# Mutating a minibinder against a bacterial HIT domain-containing protein

The target is a HIT domain-containing protein from bacteria.

Target sequence: MDCIFCKIAKKEILKEFIYKDQEMMVFPDINPIAPVHLLIMPKKHIVDFLDLEDNLLFGKLKTVIQKLIKNQKLEDRGYKIIVNGGGAQIINHLHFHLIGPLGKKVSIE

Starting binder: MRYKVLLAGYSDNSGNYYFAAFDREDGEYYLIRYDRSEDAWYARPLEPDEQAESPKDLFRKMGYKVASDPFARELVDKIEKQ

The two are predicted to dock like this:
């Protein structure tokens, strides 16, 4: 298997995790676009968001992301949650991005 | 004039412009972001450790290039007209 995230999940490549459990792992993006830029993913190899059929797993993904938003103190500082799919992703292992702080919307004219 | 822009920057990663600015109304420093895809503006206060950096050092750490192109100057003018 050539998937780098699967190798990380199997401990074939060592990685320092922000969070992990039996089903999930979280670590920083190597090319951050904000002070917090985390990748959140199942350890199970799921290629695309459209292939995520396990509703309990998706619920757990949501809960972990919510916990990270709080741990990183992003609640009131602006954040984005992004998933790339349909070929827009570089790595074909389902992963979400948590990015922030992005700030609050303001008017500038 | 409310804001003084201290430095304008651009990120190849996000495609957006960023401005370190001093807000004369509250005496605080902000990071202002112009989101090109949304045509929308965002602002957040700088954290104490970010304020301890010069704007140039802060932008280098964040991966922003100093922006001095005509569009960046137009955006600075808009901010400073507030």
């Amino acid at each position: 298997m050539d998937c780098i995230f699967c190798k990380i999940a199997k401990k074939e490549i060592l990685k320092e995790f922000i969070y992990k459990d039996q089903e999930m792992m979280v670590f920083p993006d190597i090319n951050p676009i904000a002070p917090v830029h985390l990748l959140i993913m199942p350890k199970k190899h799921i290629v695309d968001f459209l292939d995520l059929e396990d509703n309990l797993l998706f619920g757990k993904l949501k809960t972990v992301i919510q916990k990270l938003i709080k741990n990183q103190k992003l609640e009131d500082r602006g954040y984005k949650i992004i998933v790339n799919g349909g070929g827009a992703q570089i790595i074909n292992h389902l992963h979400f991005h948590l990015i922030g702080p992005l700030g609050k919307k303001v008017s500038i004219e | 004039m409310r804001y003084k822009v201290l430095l304008a920057g651009y990120s190849d990663n996000s495609g957006n412009y960023y401005f370190a600015a001093f807000d004369r109304e509250d005496g605080e420093y902000y990071l202002i972001r112009y989101d090109r895809s949304e045509d929308a503006w965002y602002a957040r206060p700088l954290e104490p450790d970010e304020q301890a950096e010069s704007p140039k050092d802060l932008f280098r750490k964040m991966g922003y290039k100093v922006a001095s192109d005509p569009f960046a100057r137009e955006l600075v003018d808009k901010i400073e007209k507030q």

All structures and effects on binding described here are computed predictions, untested by experiment.

## W to R at position 41, Q to E at position 82

Binder W41 pairs its backbone with target V106 and rests against V106 and I108, while binder Q82 also touches I108. What happens when both become charged?

Result: The pair is predicted to destabilize the complex severely, and no reliable binding arrangement emerges. Lost nonpolar packing is a plausible cause, though this candidate cannot separate the mutations.

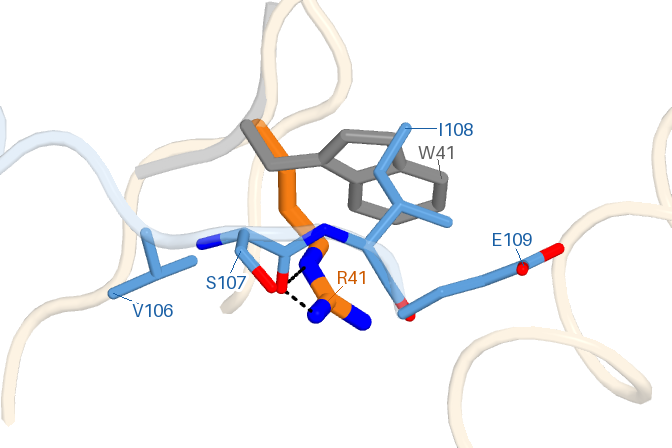
W to R at position 41, with the old side chain gray, the new one orange, and target V106, S107, I108 and E109 blue. Dashes in these pictures mark polar contacts in a single prediction; only those that persist from model to model count as bonds in the text.

## E to M at position 53

Binder E53 sits in a loop without lasting target contact. Does methionine make a difference?

Result: Expected affinity is essentially unchanged. Some contacts shift elsewhere, but M53 also fails to engage the target, which probably explains the indifference.

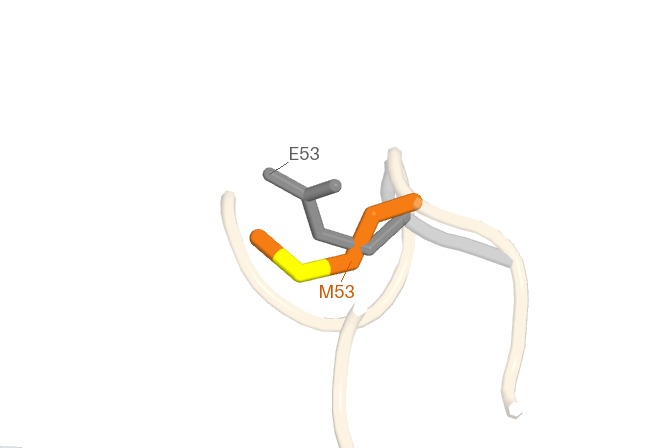
E to M at position 53, with the old binder overlaid on the new pose and no target residue near enough to draw.

## Y to E at position 42

Binder Y42, on strand 4, lies against target G103, K104 and K105. How does glutamate fare beside these lysines?

Result: The modelled interaction gets far weaker, and the binder cannot be placed with confidence. The broad ring likely supplies packing that a complementary charge cannot replace.

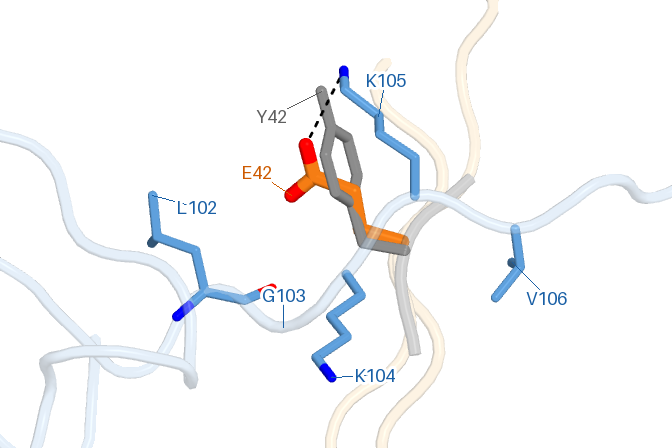
Y to E at position 42, beside target L102 through V106.

## E to F at position 38

Binder loop residue E38 only grazes target K80. What does an aromatic ring do here?

Result: This candidate is level with the current lead by the score. Binder R44 and E47 adjust their contacts, but F38 finds no stable partner, apparently lying too far from the target.

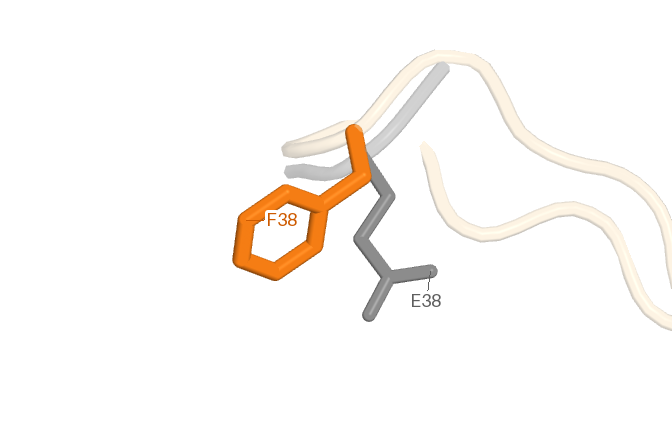
E to F at position 38, with the old binder overlaid on the new pose and no target residue within drawing range.

## W to R at position 41

Binder W41, on strand 4, covers target V106 and I108. What if it becomes arginine while Q82 stays?

Result: The mutation is expected to reduce affinity sharply. R41 keeps the backbone pairing with target V106, touches I108 and adds a hydrogen bond to the I108 backbone, but no longer packs against V106. These aliphatic residues seem to need a large nonpolar face more than an extra polar bond.

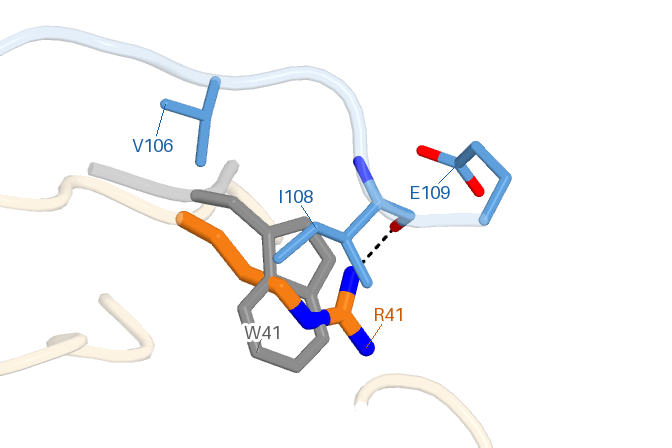
W to R at position 41, near target V106, I108 and E109.

## Q to T at position 82

Q82, at the binder's C terminus, leans on target I108. How does the shorter threonine compare?

Result: Predicted stability hardly moves. T82 merely brushes target S107, I108 and E109, suggesting that the terminal contact contributes little.

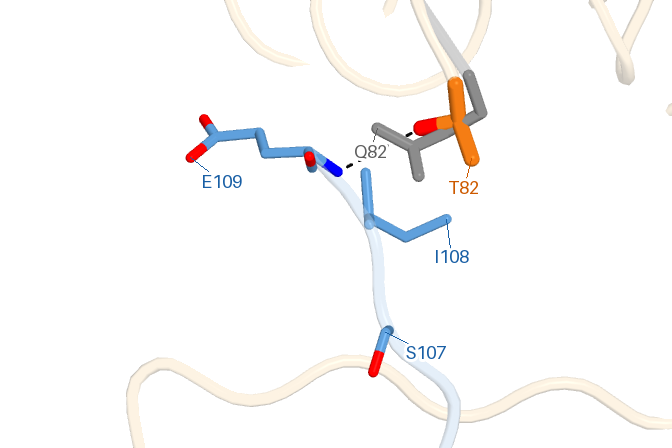
Q to T at position 82, with target S107, I108 and E109.

## Y to T at position 42

Binder Y42 spans target G103, K104 and K105. What follows from substituting threonine, a small residue common in strands?

Result: The candidate is inferior by the score. T42 hydrogen-bonds to the backbone of target L102 and touches G103 and K104, but misses K105. Binder R33 also loses its hydrogen bond to L102 and approaches the like-charged target K80. As with glutamate, losing the ring's broad coverage is a likely cause.

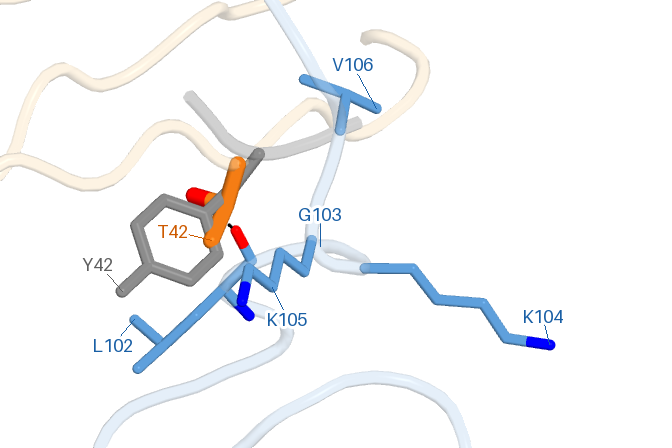
Y to T at position 42, alongside target L102 through V106.

## R to I at position 44

Binder R44, on strand 4, touches target P101 and G103 and sits near target R77, another positive charge. What does isoleucine change?

Result: The mutation is predicted to stabilize the complex, and this candidate replaces the starting design as the current lead. I44 nestles against target R77, P101, L102 and G103. R77 also gains a salt bridge with binder E50, plus packing and a backbone hydrogen bond from binder P45. Removing the repulsion probably lets R77 settle against the binder, while isoleucine suits the nonpolar proline and leucine.

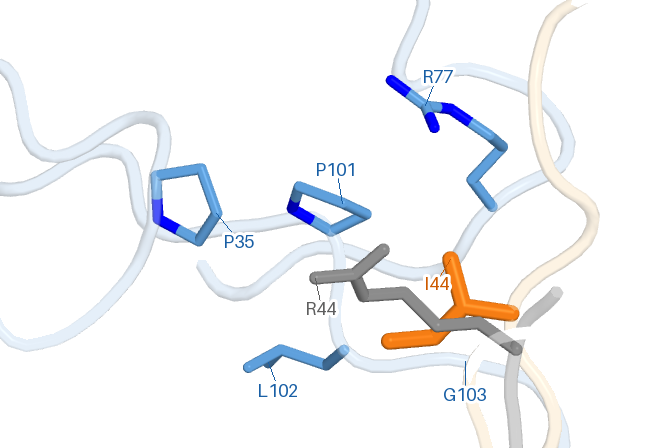
R to I at position 44, among target P35, R77, P101, L102 and G103.

## E to L at position 50, I to L at position 79

Binder E50, on helix 1, now forms a salt bridge with target R77, and I79, on helix 3, skims target I108. How does leucine do at both?

Result: The modelled interaction gets weaker. L79 packs against I108, but L50 has no lasting contact, and packing on target V106 and R77 is lost elsewhere. The broken salt bridge is a reasonable suspect, although both positions change together.

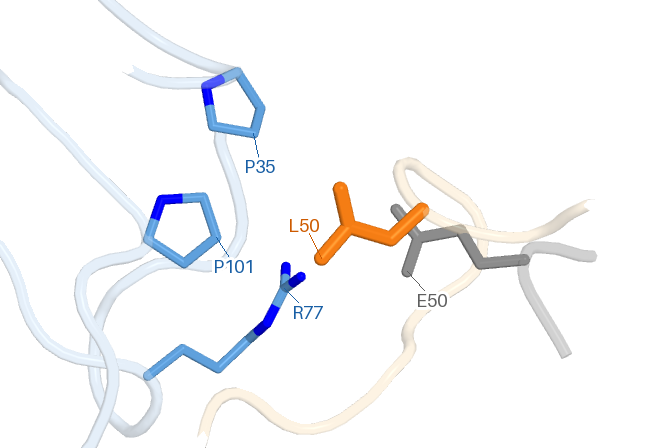
E to L at position 50, with target P35, R77 and P101 and the old binder overlaid on the new pose.

## E to A at position 50

What if binder E50, the salt-bridge partner of target R77, is simply trimmed to alanine?

Result: This is expected to reduce affinity. A50 does not engage the target, and binder I44 loses touch with R77. With nothing else mutated, the outcome supports a useful role for the charge pair.

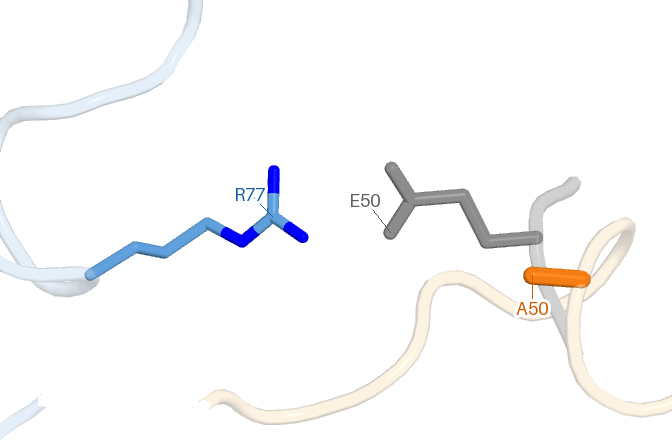
E to A at position 50, with target R77.

## W to D at position 41, E to Y at position 50

Binder W41 lies on target V106 and I108, while binder E50 pairs with target R77. What comes of making the first acidic and the second aromatic?

Result: By the score, this candidate is far inferior, and its placement on the target is uncertain. It presumably sacrifices both hydrophobic packing and the salt bridge, though their shares of the loss are unknown.

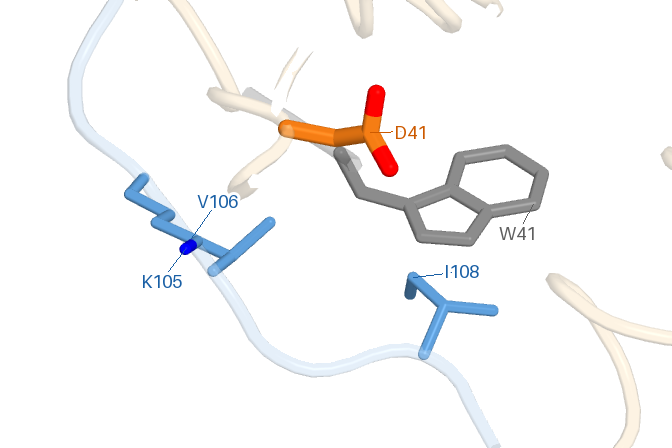
W to D at position 41, with the variant overlaid on the earlier pose near target K105, V106 and I108.

## A to L at position 43, M to L at position 62

Binder A43, on strand 4, pairs backbones with target K104 and touches V106. Binder M62, on helix 2, meets target P35. What do leucines do here?

Result: The modelled interaction stays about as strong, and neither mutation is kept. The leucines reproduce the old contacts, while binder I44 slips off target R77. Extra bulk at position 43 appears to reach nothing new.

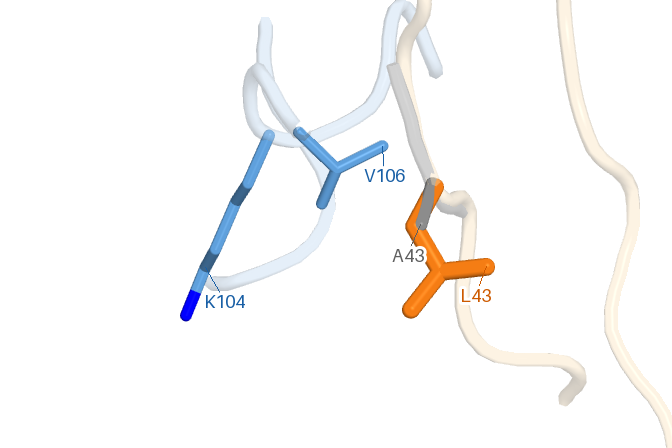
A to L at position 43, beside target K104 and V106.

## A to G at position 43

Does it matter if binder A43 loses the methyl group that touches target V106?

Result: Predicted affinity is much the same, and alanine stays. G43 gives up the V106 contact but preserves the pairing with target K104. Since glycine, alanine and leucine are all tolerated, this position probably works mainly through its backbone.

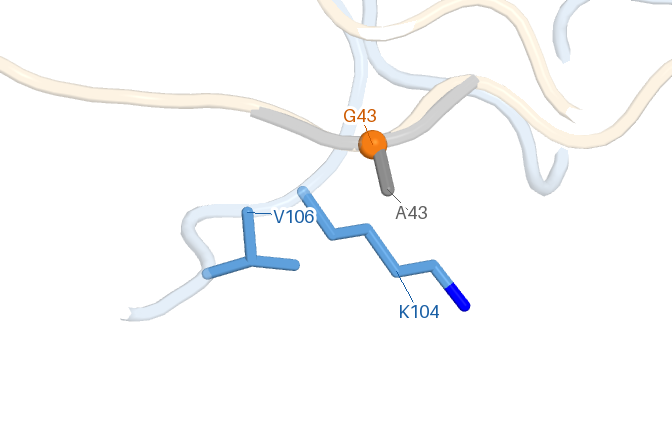
A to G at position 43, beside target K104 and V106.

## E to Q at position 47, I to L at position 79

Binder loop residue E47 forms a salt bridge with target R77, and binder I79 just reaches target I108. What happens when one is neutralized and the other reshaped?

Result: No clear change in stability is predicted, so the current lead stands. Q47 rests against R77 and L79 against I108, while some packing on target V106 and R77 disappears elsewhere. This salt bridge may be dispensable, although the mutations could offset each other.

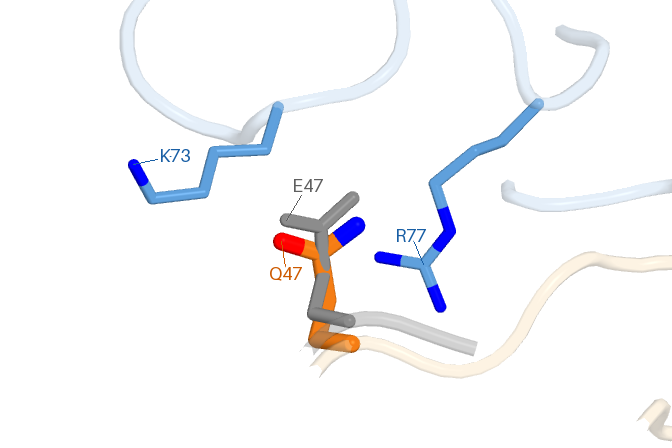
E to Q at position 47, near target K73 and R77.

## R to V at position 33

Binder R33, on strand 3, lies against target L102 and hydrogen-bonds to its backbone. How does nonpolar valine compare?

Result: Valine is predicted to destabilize the complex. V33 makes no persistent target contact, likely because its side chain is too short and cannot donate a hydrogen bond.

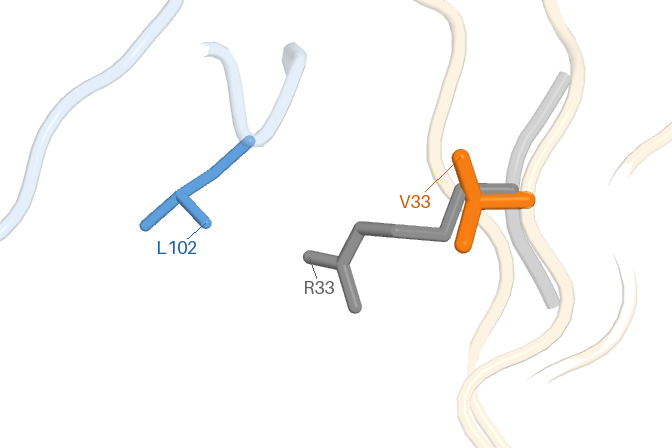
R to V at position 33, with target L102.

## E to L at position 47, M to Y at position 62

Binder E47 pairs with the charge of target R77, and binder M62 touches target P35. What do leucine and tyrosine bring?

Result: Together they are expected to enhance affinity, and both join the current lead. L47 packs against target K73 and R77, and Y62 keeps the P35 contact. Elsewhere, binder N13 and I44 lose packing on target I33 and R77, respectively. Leucine may suit the aliphatic stems of lysine and arginine, and aromatic rings often stack well on proline, but neither mutation is tested alone.

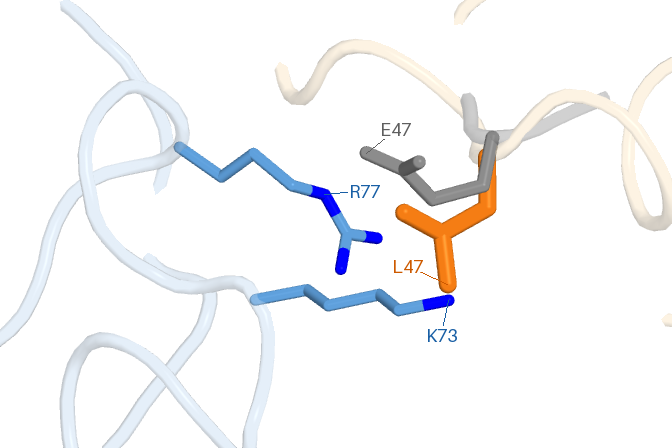
E to L at position 47, near target K73 and R77.

## What does this target want from a binder?

The best design carries R to I at position 44, E to L at position 47 and M to Y at position 62. It is far superior to the start by the score, with a confidently predicted interface.

Final binder: MRYKVLLAGYSDNSGNYYFAAFDREDGEYYLIRYDRSEDAWYAIPLLPDEQAESPKDLFRKYGYKVASDPFARELVDKIEKQ

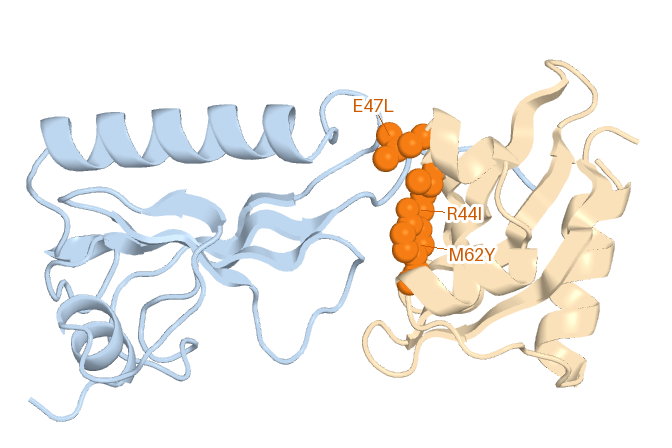
The final complex, with the target pale blue, the binder pale orange and the side chains that differ from the start as orange spheres.

The predictions favor a binder whose strand 4 pairs its backbone with target K104 and V106. Large aromatics carry this strand's packing, with W41 against target I108 and Y42 across target G103 to K105. Charged replacements at these positions give the largest predicted losses, and threonine at 42 also falls short.

Around target R77, the predictions favor a nonpolar residue over arginine at binder position 44, and an acidic partner at 50. At binder position 33, they prefer a long hydrogen-bond donor that reaches target L102 over short valine. Leucine at 47 and tyrosine at 62 are favored as a pair, facing target K73 and R77 on one side and P35 on the other. Binder positions 38, 43, 53 and 82 tolerate the replacements seen in the neutral candidates, with no predicted gain.